# Reading a Nanobody Interface on NifB, One Swap at a Time

The target is the FeMo cofactor biosynthesis protein NifB from Bacteria, a protein that helps build the metal cofactor of nitrogenase; the sequence shown may be one domain of it.

Target, NifB: MKVAFATQDLRRVDAHFGWAKNIAIYDVAPSGHVFLKAVEFEGDLKEDGDDDKLAPKIEAIKDCAILYVAAIGGAGAARVVANNIHPIKVNKPENILALLEKLERVLKGTPPPWLRKALAKDQRRTFEFDE

The binder is a nanobody, a single antibody domain that usually meets its target through three loops, CDR1, CDR2 and CDR3. Residues are numbered straight along each chain.

Starting design: QVQLQESGGGLVQAGGSLRLSCAASGSFSSIYQMGWYRQAPGKQRELLASIYNGKYISYADSVKDRFTISRDNAKNTVYLQINSLKPEDTAVYYCNSAVKLRSGTWDGYWGQGTQVTVSS

In silico complex, binder last:
Amino acid sequence: MKVAFATQDLRRVDAHFGWAKNIAIYDVAPSGHVFLKAVEFEGDLKEDGDDDKLAPKIEAIKDCAILYVAAIGGAGAARVVANNIHPIKVNKPENILALLEKLERVLKGTPPPWLRKALAKDQRRTFEFDE
Amino acid sequence: QVQLQESGGGLVQAGGSLRLSCAASGSFSSIYQMGWYRQAPGKQRELLASIYNGKYISYADSVKDRFTISRDNAKNTVYLQINSLKPEDTAVYYCNSAVKLRSGTWDGYWGQGTQVTVSS
């Protein structure tokens, strides 16, 4: 399962989706996680909701099931959900490693309904979108 | 472009120890994360230990009392000390690293693996 994190420092989820300097992407399973990549974006623009500025971020996370953010605007959230990506807002800056470990533990047990939907994305996405 | 080379595997008796090494080389500007994984035949690859962004260390619960990860930044090398080895530790051990390429992108790389075999 691919999971994306909006981050300024590649260590914490501390960024608004619209002006995050980085999106870090991990693969997560019950057996652990692995870093896949991070994509850098121009960080000197403070506006959010601009479709031109959001399009590269949406493309970068298109294969992800989950997106962790510190904040997200309504337009950004609508586009994320339209791509079958589950956005999660953190209440305070959280360490990405701590969130990954928490996800691993949840995946080892019985995942809640929303996470089961997210896990089915790649299988359903391949079948539904190839048609 | 970026290569990871594991070494230090082999055959060892139960209760023994090994020190695994993984050296990163090639065209990159910095190393962000290095970690150790293993895969036994017919099983999924599992994360054992990682060093994240210089100081954050994580271990799988199954190995945290027997395995120790460390890093030599000058050599771009990560180590895994594996103690009190059991037959169930028999697997191919893999290194993975997240690096910043000179192009400015962050990508992950895998080594080819080193075999650890623990006899009973």

Every structure and every outcome below is computed; nothing here has been measured at the bench.

How does the starting design sit? It lies along a target strand running from Gly32 to Glu40. Binder Leu47, Trp106 and Gly108 form backbone-to-backbone hydrogen bonds with target Ser31, Ala38 and Leu36. Around that seam, binder Trp106 rests on target Leu10, Phe35 and Ala38, while binder Tyr37 and Trp110 cover target Val34. At the rim, CDR2 residues Tyr52, Tyr56 and Ser58 reach target Leu97, Arg11 and Glu101. This design is the first reference. Each variant is compared with the current reference and replaces it only if it is predicted to be better.

## Tyr52 to Val with Ala98 to Val

Q: One swap trims an aromatic residue in CDR2, and the other enlarges a small one in CDR3. What happens when both become valine?

A: The variant is expected to be a far weaker binder, so the reference stays. Before the swaps, Tyr52 lies against target Leu97 and Ala98 against target Phe35. Afterwards the model cannot place either valine with confidence. One inference is that valine, with no aromatic ring, covers Leu97 less well, but the paired swaps cannot be separated.

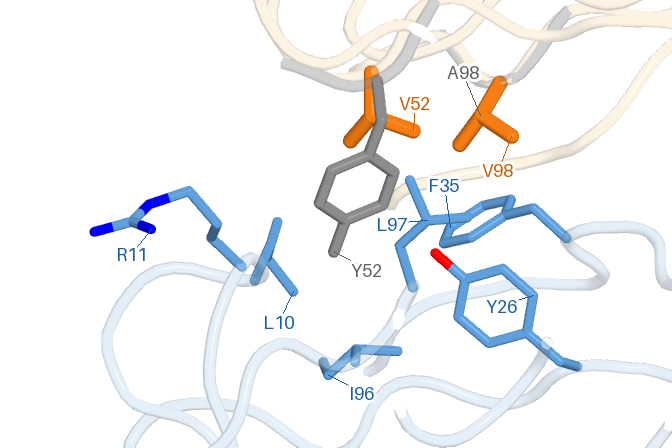
Tyr52 to Val and Ala98 to Val laid onto the earlier design's pose, with the old side chains gray, the new ones orange, and target residues including Leu97 and Phe35 blue. In every panel, a dashed line is a polar contact in that particular model; the discussion ignores those that don't recur across predictions.

## Ser29 to Thr with Asp107 to Tyr

Q: Here a CDR1 serine gains a methyl group, and a CDR3 aspartate gives way to a large aromatic residue. Does the pair help or hurt?

A: It comes out ahead in the prediction, by a plain margin, and becomes the new reference. Residue 29 has no lasting contact with the target before or after. Asp107 only grazes target Phe35, Leu36 and Lys37, whereas Tyr107 settles against Lys37. The larger tyrosine probably offers Lys37 more surface, though no variant tests either swap alone.

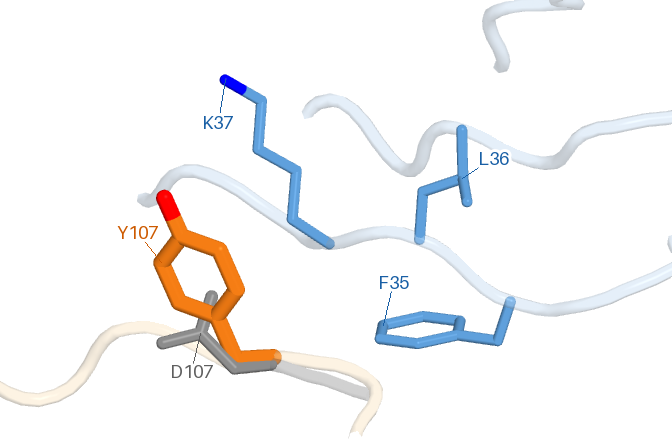
Asp107 to Tyr beside target Phe35, Leu36 and Lys37.

## Tyr32 to Leu

Q: In CDR1, a tyrosine loses its ring and its hydroxyl and becomes leucine. What does a purely nonpolar side chain do here?

A: It is expected to be a stronger binder, again by a plain margin, and the reference now carries Leu32. Tyr32 uses its side chain to hydrogen-bond the backbone of target Leu10. Leu32 gives up that bond and nestles against target Leu10 and Phe35. Because this swap stands alone, the gain belongs to it; the likely reason is that a nonpolar side chain suits two nonpolar neighbors.

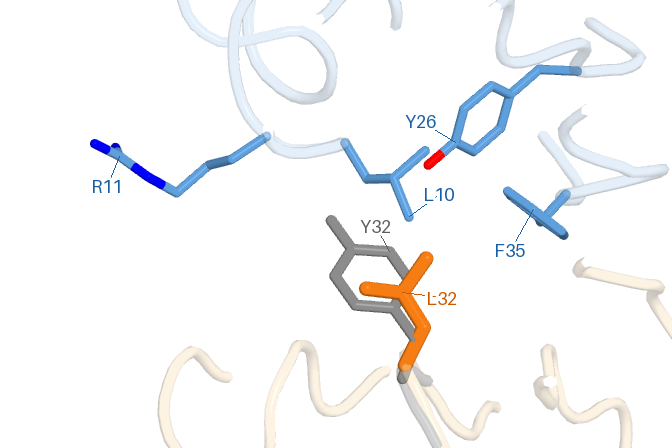
Tyr32 to Leu beside target Leu10, Arg11, Tyr26 and Phe35.

## Leu32 to Tyr with Ala98 to Gly and Lys100 to Arg

Q: Tyrosine returns to position 32, while CDR3 gets a smaller residue at 98 and a different positive charge at 100. Where does the balance fall?

A: The prediction puts it level with the reference, which stays. Tyr32 now hydrogen-bonds target Tyr26 and the backbone of Leu10, and touches Leu10, Tyr26 and Phe35. Gly98 keeps only a light touch on Phe35, but binder Gln33 moves onto that residue. Arg100 forms a salt bridge with target Glu40, which Lys100 merely brushes. Opposite charges account for that bridge; the contacts do not show why the total is unchanged.

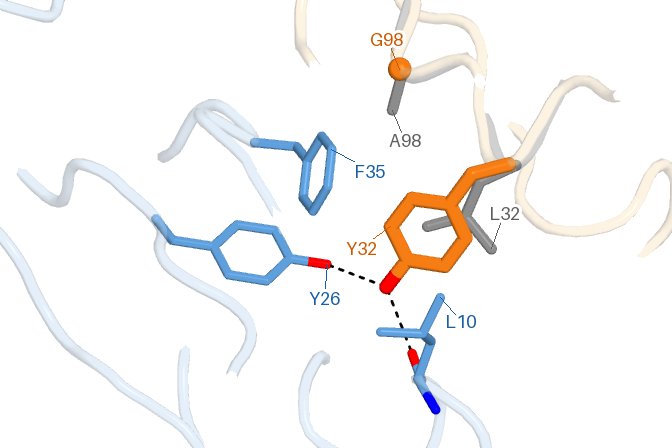
Leu32 to Tyr and Ala98 to Gly beside target Leu10, Tyr26 and Phe35.

## Thr105 to Asn

Q: A CDR3 threonine becomes asparagine, a side chain with more hydrogen-bonding capacity. Is that worth anything here?

A: On its own it makes no real difference to predicted binding, and the reference is kept. Thr105 has only slight contact with target Ala38. Asn105 lies against target Val39, and its side chain hydrogen-bonds the backbone of Glu40; binder Lys100 also forms a salt bridge with Glu40. Asparagine's polar amide fits the new bond, yet these extra contacts bring no predicted gain, and the model does not show why.

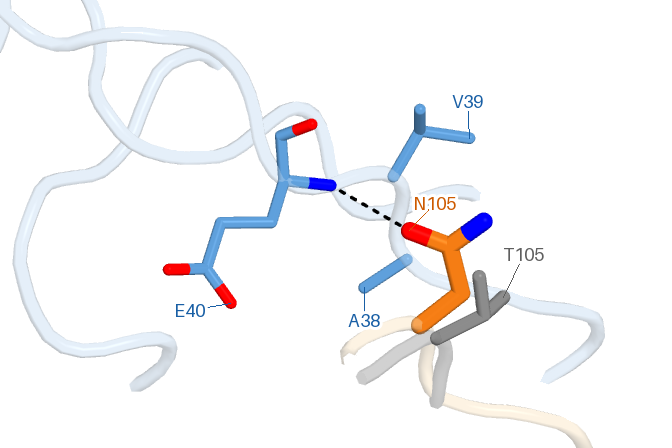
Thr105 to Asn beside target Ala38, Val39 and Glu40.

## Gly104 to Arg with Trp106 to Glu

Q: Two neighbors in CDR3 take on charge, one positive and one negative. Can this stretch of the loop accept them?

A: The variant falls far behind in the prediction, and the reference stands. Trp106 covers target Leu10, Phe35 and Ala38 and shares a backbone-to-backbone hydrogen bond with Ala38; Gly104 sits lightly near Glu40. Neither replacement gets a reliable position. A charged glutamate is probably a poor substitute for tryptophan among nonpolar residues, although Arg104 may share the blame.

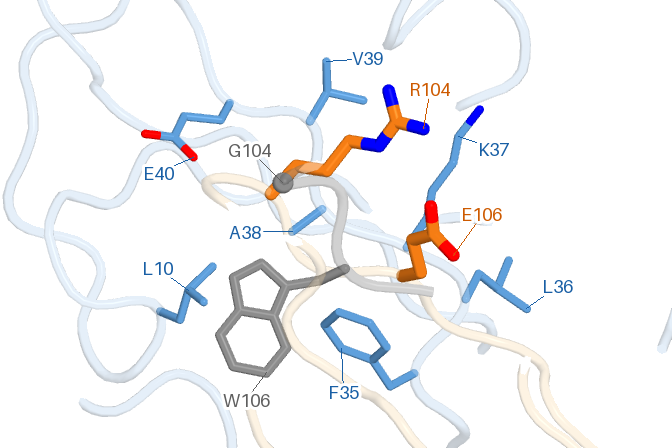
Gly104 to Arg and Trp106 to Glu laid onto the earlier design's pose, near target Leu10, Phe35, Ala38 and Glu40.

## Leu32 to Met with Asn96 to Asp

Q: Methionine is a nonpolar relative of leucine, and aspartate is close to asparagine in size. Are two such modest swaps harmless?

A: They are expected to make a far weaker binder, and the reference does not change. Leu32 had rested on target Leu10 and Phe35, and Asn96 on target Val34; the model is unsure where either new residue goes. Asp96 would bring a negative charge to nonpolar Val34, a plausible cost, but the two swaps were never separated.

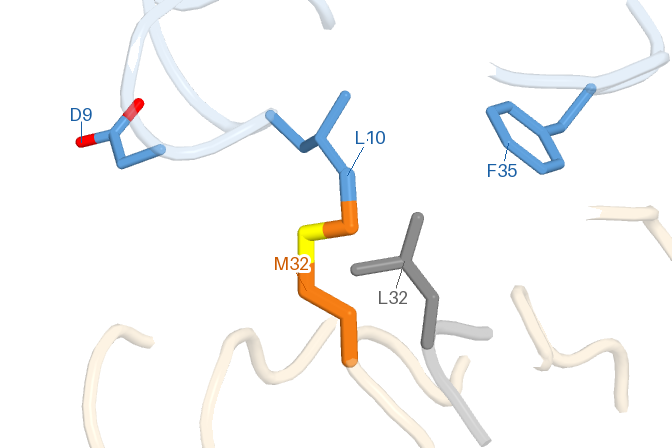
Leu32 to Met beside target Asp9, Leu10 and Phe35.

## Tyr52 to Leu with Ala98 to Val

Q: Position 52 now receives leucine, and position 98 receives valine. Does leucine's larger nonpolar side chain serve in CDR2?

A: No; this variant comes out far behind, and the reference remains. In the reference, Tyr52 touches target Arg11 and Leu97, and its side chain hydrogen-bonds the backbone of Leu10. Leucine has no hydroxyl, so it cannot make that bond, which may be part of the loss. Neither new residue is placed dependably, and Val98 is present in both failed Tyr52 variants, so the fault cannot be assigned.

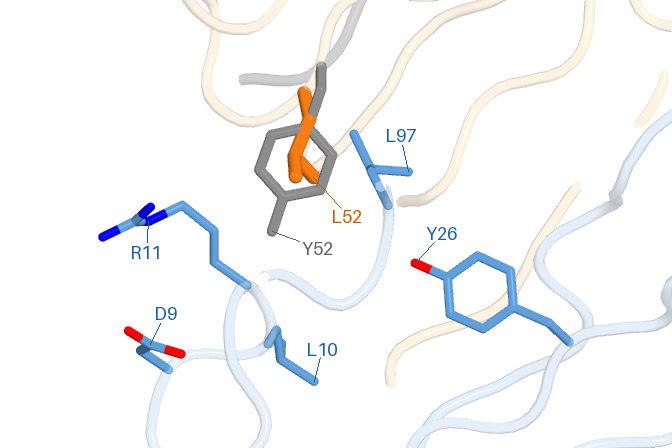
Tyr52 to Leu beside target Leu10, Arg11, Tyr26 and Leu97.

## Leu32 to Val with Trp106 to Gln and Gly108 to Arg

Q: CDR1 gets a shorter nonpolar residue, while CDR3 trades an aromatic for a polar amide and a glycine for arginine. What survives?

A: Very little, it seems: the variant is expected to be a far weaker binder, and the reference holds. Leu32 and Trp106 both lie on target Leu10 and Phe35, and Gly108 pairs backbone to backbone with target Leu36. None of the three replacements has a trustworthy position. Polar Gln106 lacks the broad aromatic surface of tryptophan, a likely handicap, but three swaps at once hide their separate effects.

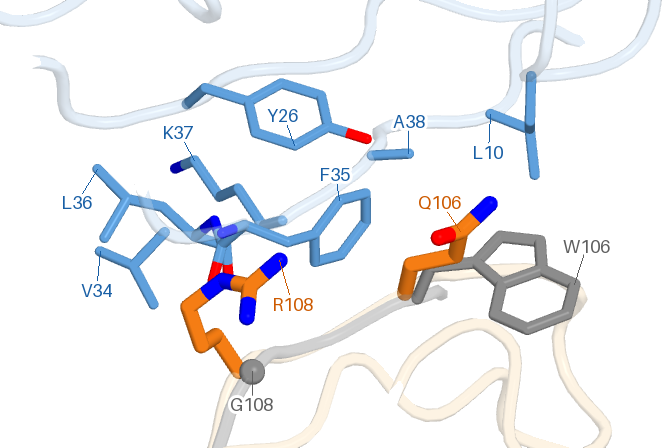
Leu32 to Val, Trp106 to Gln and Gly108 to Arg were made together; Trp106 to Gln and Gly108 to Arg are shown on the earlier design's pose, near target Leu10, Phe35, Leu36 and Ala38.

## Ser58 to Asp with Thr105 to Val

Q: A CDR2 serine becomes negatively charged, and a CDR3 threonine loses its hydroxyl. How does the interface respond?

A: Badly, by a large predicted margin, so the reference is unchanged. Ser58 has a light contact with target Glu101, and Thr105 a light one with Ala38. Neither new side chain can be located with confidence. Asp58 would face Glu101 with the same charge, so repulsion is a reasonable suspicion, with Val105 still a possible contributor.

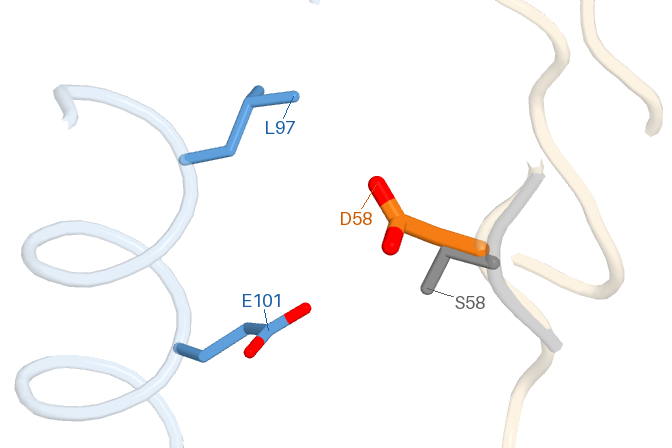
Ser58 to Asp laid onto the earlier design's pose, beside target Leu97 and Glu101.

## Gln33 to Lys with Ser58 to Asn and Gly104 to Pro

Q: Three loops change together: a positive charge in CDR1, a larger polar residue in CDR2 and a proline in CDR3. Can they be absorbed?

A: The variant comes out far behind, leaving the reference in place. All three original residues touch the target only lightly: Gln33 near Tyr26 and Phe35, Ser58 near Glu101, Gly104 near Glu40. The new ones have no settled position in the model. A charged lysine may be awkward beside aromatic Phe35, but nothing isolates it.

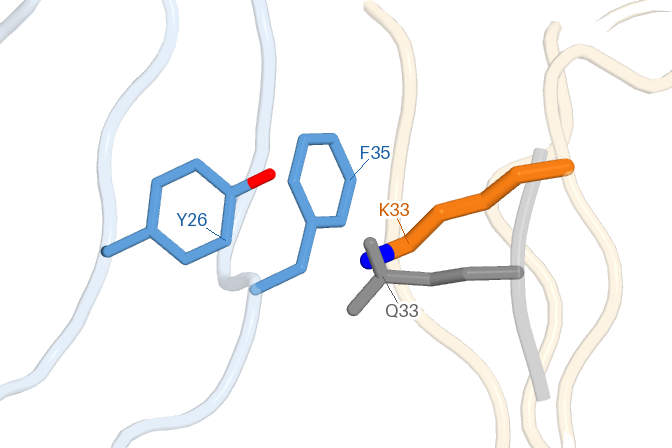
Gln33 to Lys beside target Tyr26 and Phe35.

## Asn53 to Phe

Q: A polar CDR2 residue becomes a large aromatic one. Does more surface mean better binding?

A: Not in this case: the variant ties with the reference, which is retained. Asn53 has no lasting contact with the target, while Phe53 lies on target Leu10 and Arg11. Its size and ring explain the added contact, but the contacts do not explain why the prediction fails to improve.

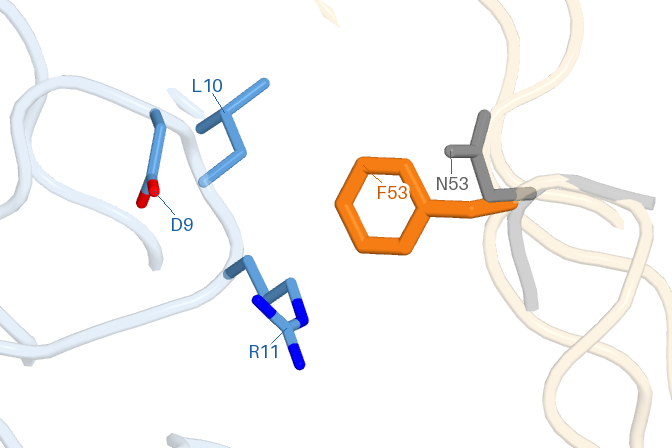
Asn53 to Phe beside target Asp9, Leu10 and Arg11.

## Leu32 to Ser with Gln33 to Leu and Thr105 to Glu

Q: Two CDR1 neighbors change, one to polar and one to nonpolar, as CDR3 gains a negative charge. What is the net effect?

A: A far weaker binder is expected, and the reference stays. Leu32 had covered target Leu10 and Phe35, Gln33 had brushed Tyr26 and Phe35, and Thr105 had brushed Ala38. The model gives no dependable place to any replacement. Small, polar Ser32 would cover the nonpolar pair poorly, which may contribute, though the three effects remain tangled.

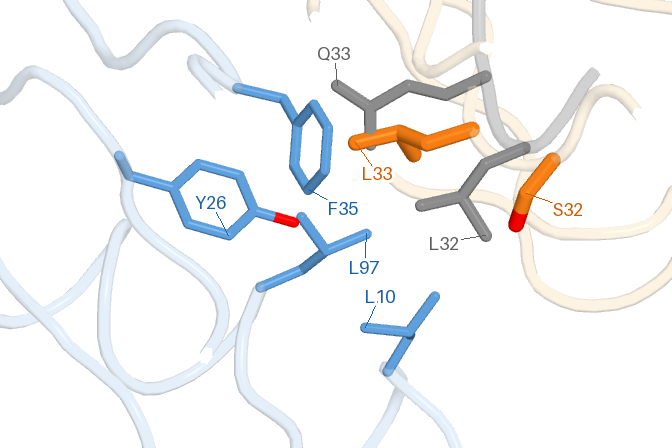
Leu32 to Ser and Gln33 to Leu beside target Leu10, Tyr26, Phe35 and Leu97.

## Asn96 to Trp with Thr105 to Trp

Q: Two CDR3 positions both receive the largest natural side chain. Is there room?

A: The prediction suggests not, placing the variant far behind, and the reference is kept. Asn96 rests on target Val34 and Thr105 lightly meets Ala38, but neither tryptophan finds a clear position. Sheer bulk is the likeliest problem, at one site or both.

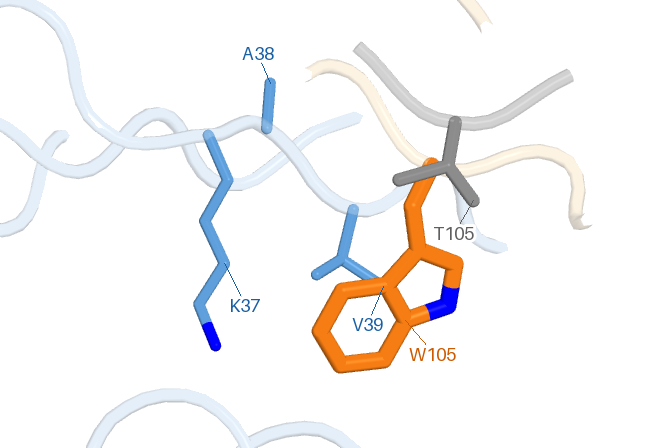
Thr105 to Trp beside target Lys37, Ala38 and Val39.

## Ala98 to Gly with Lys100 to Arg and Thr105 to Asn

Q: Three CDR3 swaps seen earlier now meet, with Leu32 left in place. Do they add up to anything?

A: They do: the variant comes out plainly ahead and becomes the reference. Arg100 forms a salt bridge with target Glu40. Asn105 lies on Val39 and hydrogen-bonds Glu40 through its own backbone, while its side chain bonds Glu40's backbone. Trp106 also gains contact and a hydrogen bond with Glu40, and Gln33 moves onto Phe35. Gly98 touches Phe35 less than Ala98 did, and Tyr107 lets go of Lys37. The opposite charges of Arg100 and Glu40 plausibly help, but credit belongs to the trio.

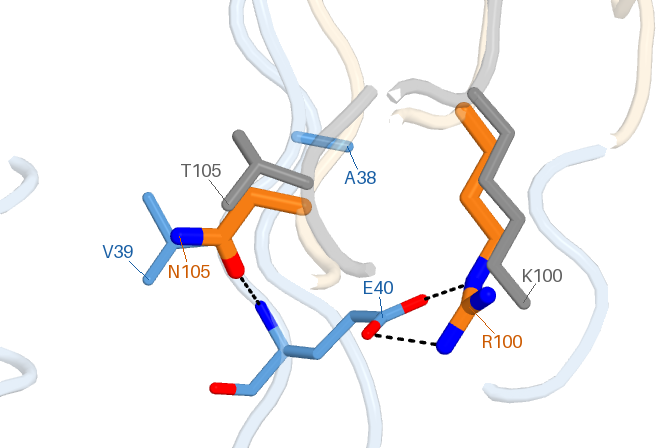
Lys100 to Arg and Thr105 to Asn beside target Ala38, Val39 and Glu40.

## The final design

This last reference is the best overall, and is expected to be a far stronger binder than the starting design.

Final design: QVQLQESGGGLVQAGGSLRLSCAASGSFTSILQMGWYRQAPGKQRELLASIYNGKYISYADSVKDRFTISRDNAKNTVYLQINSLKPEDTAVYYCNSGVRLRSGNWYGYWGQGTQVTVSS

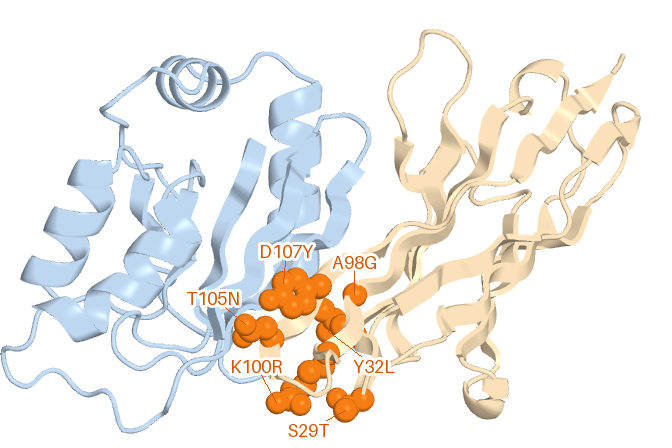
The whole final complex, with the target pale blue, the binder pale orange, and the side chains that differ from the start as orange spheres.

## What this target wants from a binder

What do the predictions favor? First, a nonpolar residue at binder position 32, facing target Leu10 and Phe35: leucine beats tyrosine when tested alone. Methionine, valine and serine appear only in losing combinations, so their own effects stay open.

Next, keep Trp106 over Leu10, Phe35 and Ala38, and Gly108 paired with Leu36. Every variant that changes them falls far behind, always with other swaps present. Tyr52 also looks worth keeping, with the caution that both of its replacements came with Val98. Glycine is accepted at 98.

Around target Glu40, the favored set is a positive charge at 100 and asparagine at 105, alongside Gly98. Asparagine alone changes nothing, so the benefit appears in combination. Valine, glutamate and tryptophan at 105 all sit in losing variants.

What is best avoided? Probably a negative charge at 58, near Glu101, and bulk or charge at 96, near Val34; changes at 33 and 104 also look risky. None of these was tested alone. Finally, new contact is not enough: Phe53 gains plenty and improves nothing in the prediction.